Scientist: The target is the bacterial small ribosomal subunit protein bS6: MRKYEVLFIANPDIDEDSLNGVIEKISGWIQASGGVVEKVENWGKKRLTYRIQKQRDGQYVLITANMEPSATKELSNNLRFVESIIRSMITLVEE
Our starting antibody Fv is: VH: EVQLVESGGGLVQPGGSLRLSCAASGFTFSDFLMSWVRQAPGKGPEWVANINSDGDIIHYVDSVKGRFTISRDNAKNSLYLQMNSLRAEDTAVYYCARYNYLLEALAYWGQGTLVTVSS VL: DIQMTQSPSSLSASVGDRVTVTCRASEFTRRFVNWYQQKPGKAPKVLIYADSRLRSGVPSRFSGSGSGTDFTLTISSLQPEDFATYYCQQNRNYLMTFGQGTKLEIK

Backbone model:
Amino acid sequence: MRKYEVLFIANPDIDEDSLNGVIEKISGWIQASGGVVEKVENWGKKRLTYRIQKQRDGQYVLITANMEPSATKELSNNLRFVESIIRSMITLVEE
Amino acid sequence: EVQLVESGGGLVQPGGSLRLSCAASGFTFSDFLMSWVRQAPGKGPEWVANINSDGDIIHYVDSVKGRFTISRDNAKNSLYLQMNSLRAEDTAVYYCARYNYLLEALAYWGQGTLVTVSS
Amino acid sequence: DIQMTQSPSSLSASVGDRVTVTCRASEFTRRFVNWYQQKPGKAPKVLIYADSRLRSGVPSRFSGSGSGTDFTLTISSLQPEDFATYYCQQNRNYLMTFGQGTKLEIK
């Protein structure tokens, strides 16, 4: 188990209920892999240049989770098929 | 808009059973994690159980494990709590609640149904 | 297992007063704390989430803050509708833990 940050950007016009559904789905994939979601941070409609090289409009959400390193590849693949997600990245949190 | 209506509470003897229901409306029920929370008279709320949108991930507070079963029927927009082997300490108002992942909190609550476990 | 301990357990105050309620987690977890308001005969409702963010429709006289294991709810100028019981809440490993409550009464 290692600590990871899952950052994703959803469509800017996504409604709150649909965004909650996306987070529910991601939480389900993390839990099915034996992981645990520690925290969900709603960054809102902000542009974040430090972690994303290109600025994009959208709804930014950070999920902090403990997962096996092997589970991150499957999660990354699953995120690619979520139609409402514009971009996503999974980053190992050191320490 | 969002409405959660609990039913099925009542008076029951220790060792008895009750089945609580919660009818949901005003939102896409199948997209949300749902919870049962209880509140004993004069006490703060106590979380009882969670069930995810698909119904395959369930968590219970330790005091009810093996006795209570949470379930859902997404076609009927309904949440259930089967309560078996009831004890006096299970006496409470039982609330159906909708979890919001963005808040990490229970954003909508029903009005509750009273369960009294007494001889 | 996280215990959330609130203080005071009850508080008397007058309309217009500034009130502070505290909540202490039994261990440091880096988790956010939420605050709920409950009026007699009604279900609790979320006022503040993520330590300090106001839920939509909540008056700006409510504010929240936290550091380490200590979290506070502040009402800057009490209104008659603010007399209620307040609960803090934190999640850990999909378990939800509420404080025992602080009852705010009219003086």
């Amino acid at each position: 188990m290692r600590k990871y940050e899952v950052l994703f950007i959803a469509n800017p016009d996504i409604d709150e209920d649909s965004l909650n559904g996306v987070i529910e789905k991601i939480s389900g994939w993390i839990q099915a892999s034996g992981g645990v979601v520690e925290k969900v941070e709603n960054w809102g409609k902000k542009r974040l240049t430090y972690r994303i090289q290109k600025q994009r409009d959208g709804q930014y959400v950070l999920i902090t989770a403990n997962m096996e390193p092997s589970a991150t590849k499957e999660l990354s693949n699953n995120l690619r098929f979520v139609e409402s997600i514009i971009r996503s990245m999974i980053t190992l949190v050191e320490e | 808009e969002v409405q959660l209506v609990e039913s099925g509470g009542g008076l029951v003897q220790p060792g008895g059973s009750l089945r609580l229901s919660c009818a949901a409306s005003g939102f896409t029920f199948s997209d949300f994690l749902m919870s049962w929370v209880r509140q004993a008279p004069g006490k703060g709320p106590e979380w009882v159980a969670n069930i995810n949108s698909d119904g395959d991930i369930i968590h219970y507070v330790d005091s009810v494990k093996g006795r209570f079963t949470i379930s859902r029927d997404n076609a009927k927009n309904s949440l259930y709590l089967q309560m078996n082997s009831l004890r006096a300490e299970d006496t409470a108002v039982y609330y159906c609640a909708r979890y919001n992942y963005l808040l990490e909190a229970l954003a909508y609550w029903g009005q509750g149904t009273l369960v009294t476990v007494s001889s | 297992d996280i215990q959330m301990t609130q203080s005071p357990s009850s508080l008397s105050a007058s309309v217009g007063d500034r009130v502070t309620v505290t909540c202490r987690a039994s261990e440091f977890t880096r988790r956010f704390v939420n605050w709920y308001q409950q009026k007699p005969g009604k279900a609790p409702k979320v006022l503040i989430y993520a330590d300090s963010r106001l839920r939509s429709g909540v008056p700006s006289r409510f504010s929240g803050s936290g550091s380490g294991t200590d979290f506070t709810l502040t009402i800057s100028s009490l209104q008659p509708e603010d007399f209620a019981t307040y609960y803090c809440q934190q999640n850990r490993n999909y378990l939800m833990t509420f404080g025992q409550g602080t009852k705010l009464e009219i003086k």
Where do they meet?

Colleague: On a target helix running through Asp17, Asn20, Glu24 and Gln31, and a strand from Val37 to Asn42. The heavy chain (HC) covers the helix and reaches the strand, where the light chain (LC) mostly sits. Numbering is sequential along each chain, and residues without HC or LC are the target's. All structures and outcomes here are computed, not measured.

Scientist: Would HC Asp31 to Asn with LC Asn93 to Pro be worth keeping?

Colleague: Yes, predicted binding improves, and this mutant becomes the parent sequence. HC Asp31 only grazes the helix, whereas Asn hydrogen-bonds to Asp17 and Asn20 and packs against Gly21. LC Pro93 settles against Val36, while HC Arg98 loses its salt bridge to Asp17. Removing a negative charge near Asp17 may help, but the credit can't be divided.

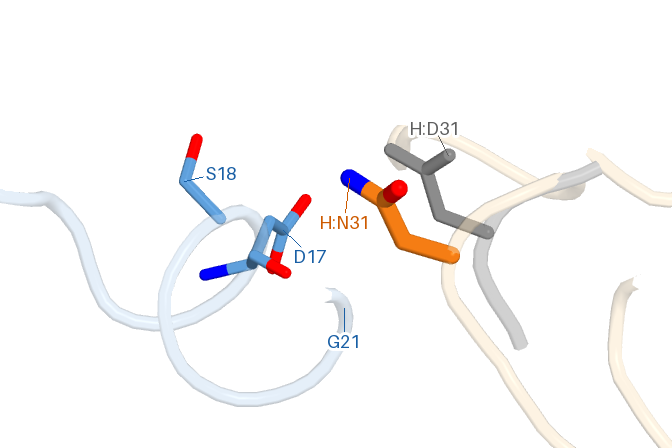
HC Asp31 to Asn near Asp17, Ser18 and Gly21, with the old side chain gray, the new one orange and target residues blue. In every panel, a dashed line is a polar contact in that particular model; the text goes by what most predictions agree on, which may be fewer bonds.

Scientist: What do you predict for HC Tyr101 to Trp?

Colleague: Probably stronger engagement, so it carries forward. Both residues contact Asn20, Ile23 and Glu24. Trp gives up Ser27 but reaches Val37 and Val40, so its larger ring seems to fill a hydrophobic patch between helix and strand.

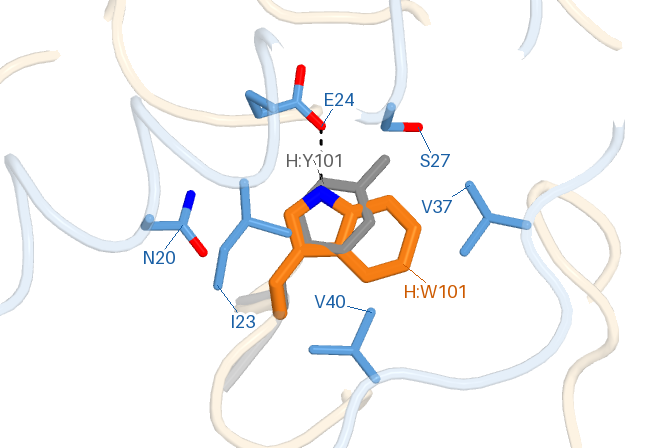
HC Tyr101 to Trp among Asn20, Ile23, Glu24, Ser27, Val37 and Val40.

Scientist: Is the mutant with HC Ser53 to Val and LC Arg30 to Lys a better binder?

Colleague: No, it is predicted worse. HC Ser53 hydrogen-bonds to Glu24 through both side chain and backbone; Val, lacking a hydroxyl, only packs there. LC position 30 also loses its faint contact with Lys39. The missing hydrogen bonds seem the likelier cause.

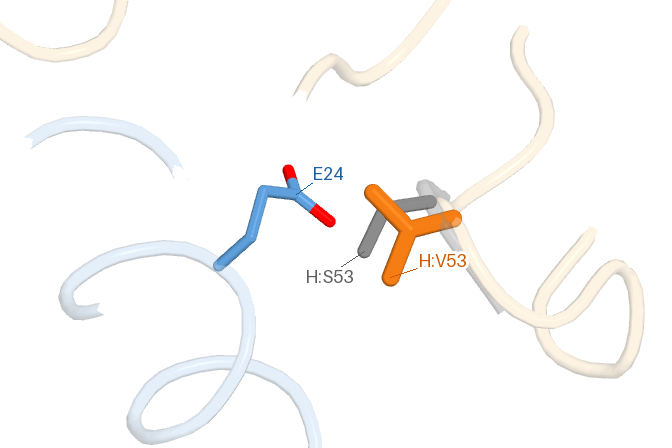
HC Ser53 to Val beside Glu24.

Scientist: Is HC Thr28 to Gly with HC Leu102 to Val favourable or unfavourable?

Colleague: Strongly unfavourable in the predictions. HC Gly28 keeps the backbone hydrogen bond to Asp17. HC Leu102 spans Glu16, Leu19 and Asn42, but the shorter Val retains only Asn42. Lost reach could explain it, as could a loop loosened by glycine.

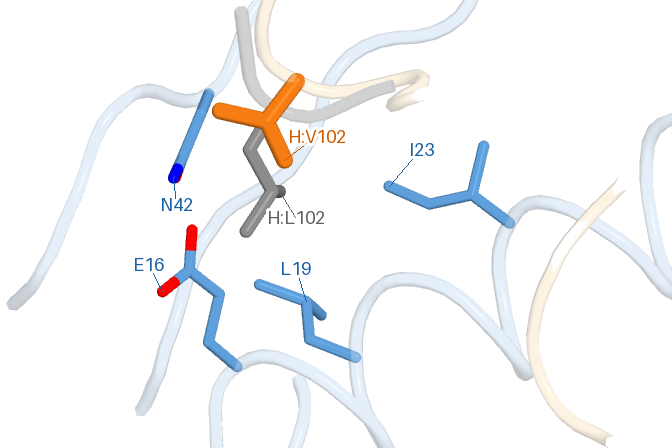
HC Leu102 to Val near Glu16, Leu19, Ile23 and Asn42.

Scientist: With LC Arg31 to His and LC Tyr94 to Asn, is binding tighter than for the parent sequence?

Colleague: No, it is predicted to be about as tight, so neither is kept. Like Arg, His packs against Glu38 and hydrogen-bonds to its backbone. LC Asn94 loses the tyrosine's hydrogen bond and packing with Gln31, which suggests those contacts are dispensable.

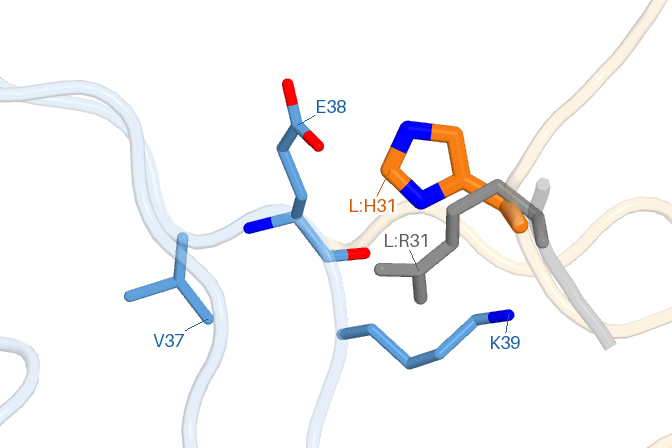
LC Arg31 to His beside Val37, Glu38 and Lys39.

Scientist: How does HC Asn100 to Leu alter recognition?

Colleague: Predicted recognition is essentially unchanged, and Asn stays. Either side chain merely brushes Asn20, so added hydrophobicity probably has little to work with. HC Trp101 loses packing on Asn20 and HC Leu102 on Glu16, without evident cost.

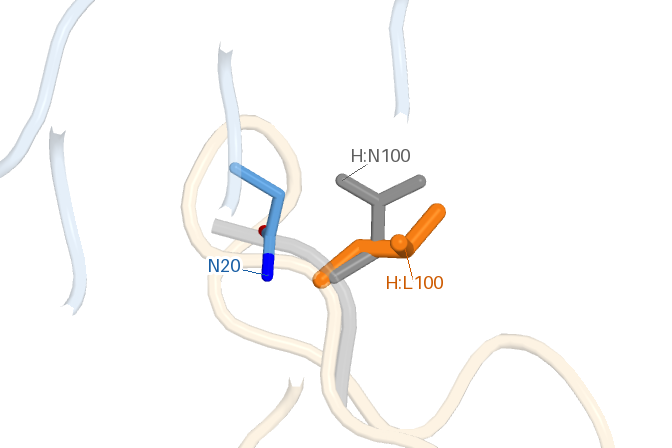
HC Asn100 to Leu near Asn20.

Scientist: Should we adopt HC Leu33 to Trp with HC Tyr99 to Thr?

Colleague: No, predicted binding declines sharply, and the mutant has no reliable placement on the target. The original residues only skim Glu24 and Asn20, so their contacts don't explain it. Perhaps the swaps distort the binding loops.

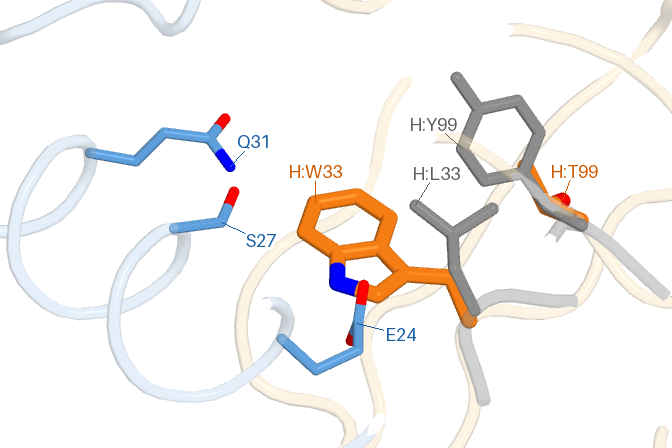
HC Leu33 to Trp and HC Tyr99 to Thr, overlaid on the parent's pose near Glu24, Ser27 and Gln31.

Scientist: What should we expect from HC Leu33 to Asn with HC Ile57 to Asn?

Colleague: Probably much weaker engagement. HC Asn33 gains a backbone hydrogen bond with Glu24, and HC Asn57 hydrogen-bonds to Gln31, but the isoleucine's packing on Gly28 disappears. Packing on Asp17 and Lys39 is lost elsewhere. A helix glycine leaves a shallow hollow, which may need nonpolar cover.

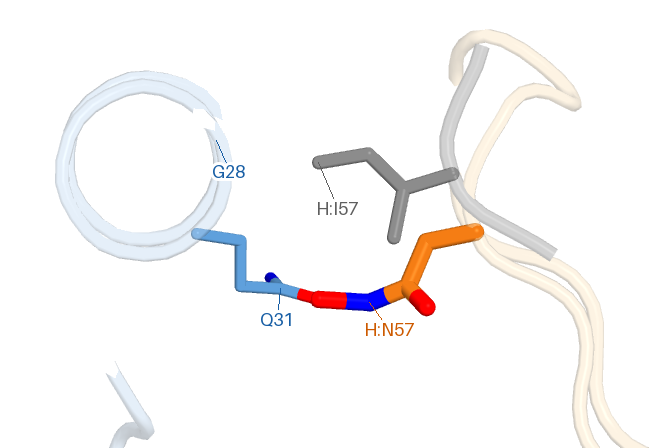
HC Ile57 to Asn beside Gly28 and Gln31.

Scientist: Does HC Ser53 to Asn with HC Trp101 to Thr make a better binder?

Colleague: No, it is predicted far worse, with no trustworthy binding mode. Thr is presumably too small to bridge Ile23, Val37 and Val40, and Asn may disturb the serine's fit against Glu24. Either could be responsible.

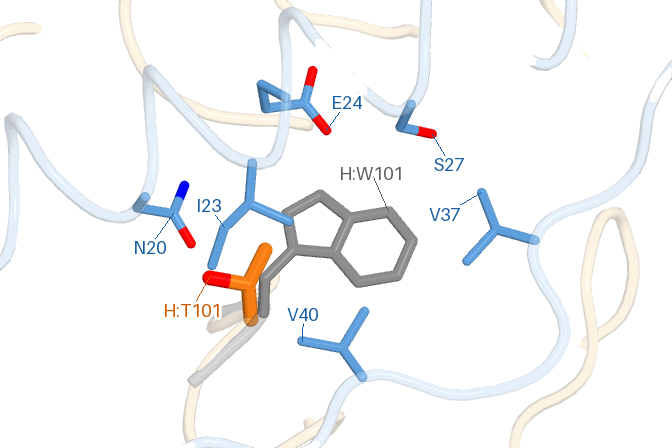
HC Trp101 to Thr, overlaid on the parent's pose among Asn20, Ile23, Glu24, Ser27, Val37 and Val40.

Scientist: Would you call HC Glu104 to Pro with HC Ala107 to Asp favourable or unfavourable?

Colleague: Favourable, by prediction, and both enter the parent sequence. Pro gives up the glutamate's packing on Lys39 and hydrogen bond to the Val40 backbone, while HC position 107 stays clear of the target. Elsewhere, HC Leu102 gains a backbone hydrogen bond to Asn42 and HC Thr28 adds contacts with Asp17, though LC Arg31 loses packing on Glu38. The mutated residues' own contacts don't explain the gain; the loop may be better shaped.

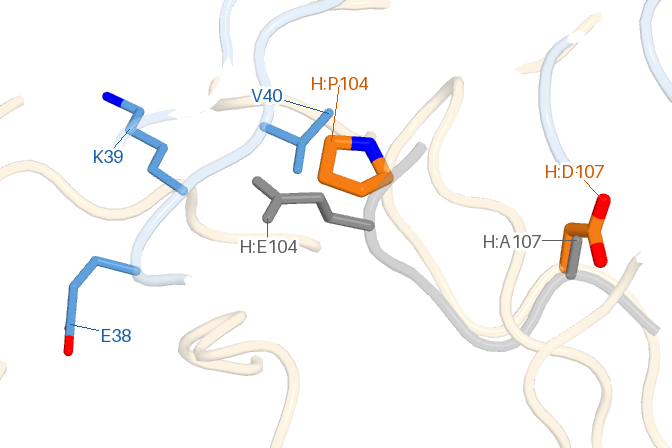
HC Glu104 to Pro and HC Ala107 to Asp, shown with Glu38, Lys39 and Val40.

Scientist: Does HC Asn31 to Lys with HC Leu33 to Asn tighten binding?

Colleague: No, predicted binding is similar, so the parent sequence stands. Lys still packs on Asp17 and Gly21, trading a hydrogen bond to the Asp17 backbone for one to Ser18. HC Asn33 hardly reaches Glu24, and HC Leu102 loses packing on Asn42. Tolerance of HC Asn33 here casts suspicion on HC Ile57 to Asn for the earlier decline, though the backgrounds differ.

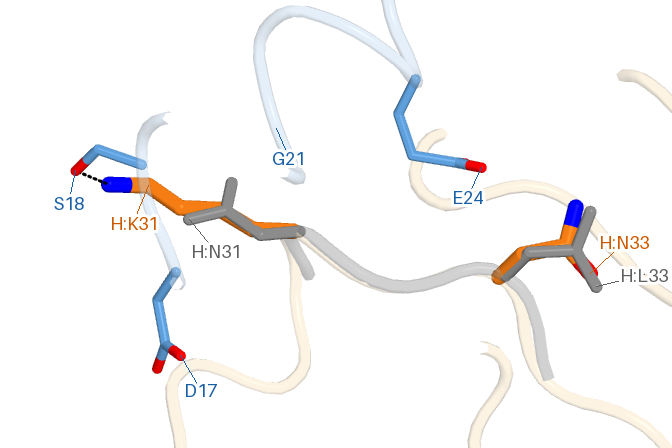
HC Asn31 to Lys and HC Leu33 to Asn near Asp17, Ser18, Gly21 and Glu24.

Scientist: What do HC Ser53 to Asp and LC Arg92 to Asp do to recognition?

Colleague: Predicted recognition worsens greatly, leaving no dependable pose. Asp at HC position 53 would face Glu24 with a like charge instead of a hydrogen-bonding hydroxyl. LC Arg92 makes no lasting contact, but reversing its charge near this acidic surface could also hurt.

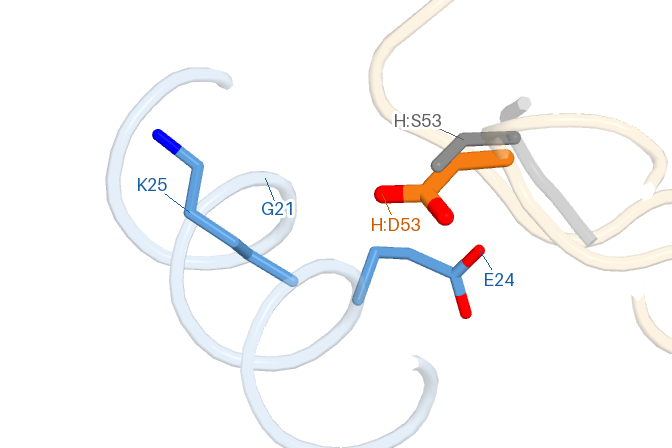
HC Ser53 to Asp, overlaid on the parent's pose near Gly21, Glu24 and Lys25.

Scientist: Is HC Leu102 to Lys with HC Pro104 to Leu worth keeping?

Colleague: No, predicted binding falls steeply. Lys forms a salt bridge with Glu16 and packs on Ile23, but loses Leu19 and the backbone hydrogen bond to Asn42. HC Leu104 packs on Lys39, yet HC Trp101 leaves Val40, and LC Arg30 and LC Phe32 lose strand contacts. The salt bridge apparently can't offset a poorer fit along the strand.

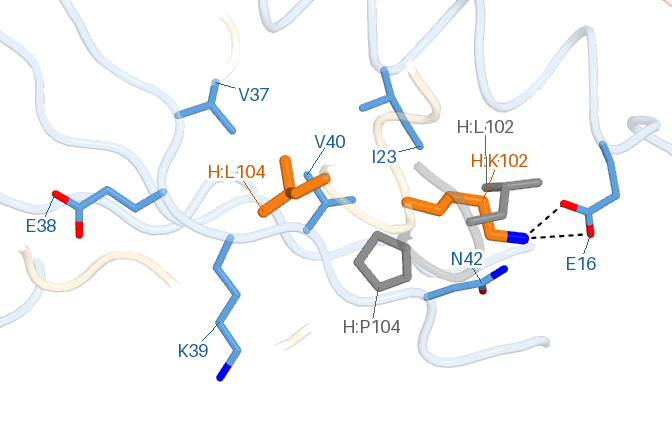
HC Leu102 to Lys and HC Pro104 to Leu with Glu16, Ile23, Val37 to Val40, and Asn42.

Scientist: What is the forecast for HC Phe27 to Tyr with LC Arg31 to Lys?

Colleague: Probably no real change in engagement, so neither carries forward. Both aromatics sit at the fringe of Asp17, and Lys preserves the salt bridge that Arg now makes with Glu38.

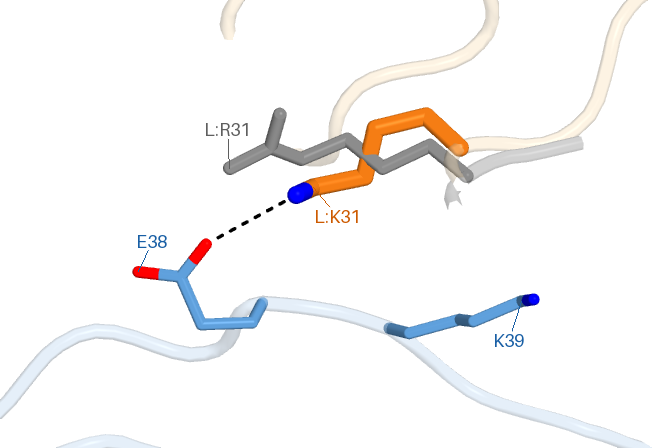
LC Arg31 to Lys beside Glu38 and Lys39.

Scientist: Is the mutant with HC Asn31 to Asp and HC Ser53 to Glu a better binder?

Colleague: No, it is predicted far worse, and its position on the target is uncertain. The mutations would put negative charges beside Asp17 and Glu24, so repulsion is plausible. The starting antibody docks with HC Asp31, which makes HC Glu53 the stronger suspect.

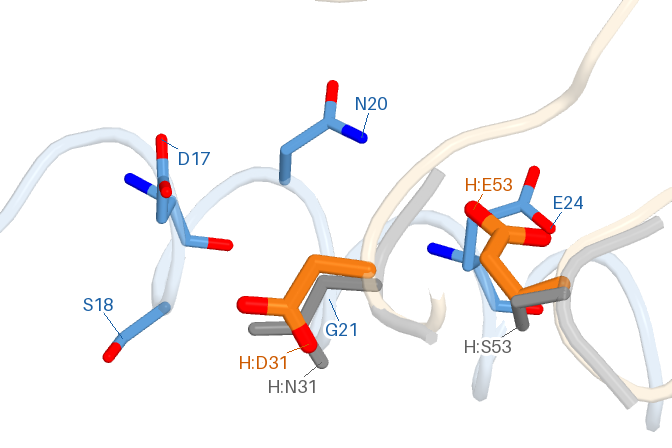
HC Asn31 to Asp and HC Ser53 to Glu, overlaid on the parent's pose near Asp17, Ser18, Asn20, Gly21 and Glu24.

Scientist: Which design is best overall?

Colleague: The one carrying HC Asn31, HC Trp101, HC Pro104, HC Asp107 and LC Pro93. It is predicted to bind far better than the start, with a confidently modelled interface.
Its sequence is: VH: EVQLVESGGGLVQPGGSLRLSCAASGFTFSNFLMSWVRQAPGKGPEWVANINSDGDIIHYVDSVKGRFTISRDNAKNSLYLQMNSLRAEDTAVYYCARYNWLLPALDYWGQGTLVTVSS VL: DIQMTQSPSSLSASVGDRVTVTCRASEFTRRFVNWYQQKPGKAPKVLIYADSRLRSGVPSRFSGSGSGTDFTLTISSLQPEDFATYYCQQNRPYLMTFGQGTKLEIK

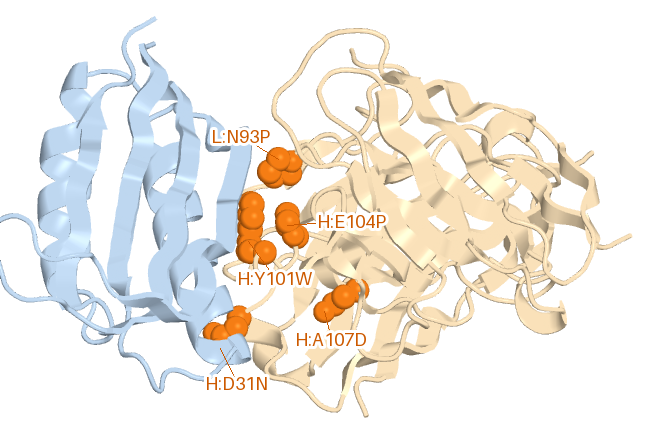
The final complex, with the target pale blue, the binder pale orange and side chains that differ from the start as orange spheres.

Scientist: So what does this target want from a binder?

Colleague: The predictions favour a large aromatic at HC position 101, bridging Ile23, Val37 and Val40; this is the only improvement traced to a single mutation. Paired mutations point to HC Leu102 reaching Leu19 and Asn42, a small hydroxyl at HC position 53 for Glu24, and nonpolar HC Ile57 over Gly28. They also favour Asn or Lys at HC position 31 beside Asp17, and HC Pro104 together with HC Asp107. LC positions 31 and 94 and HC position 100 look more forgiving.

They argue against acidic side chains facing Asp17 or Glu24, shrinking HC residues 101 or 102, and trading nonpolar packing for a new hydrogen bond or salt bridge.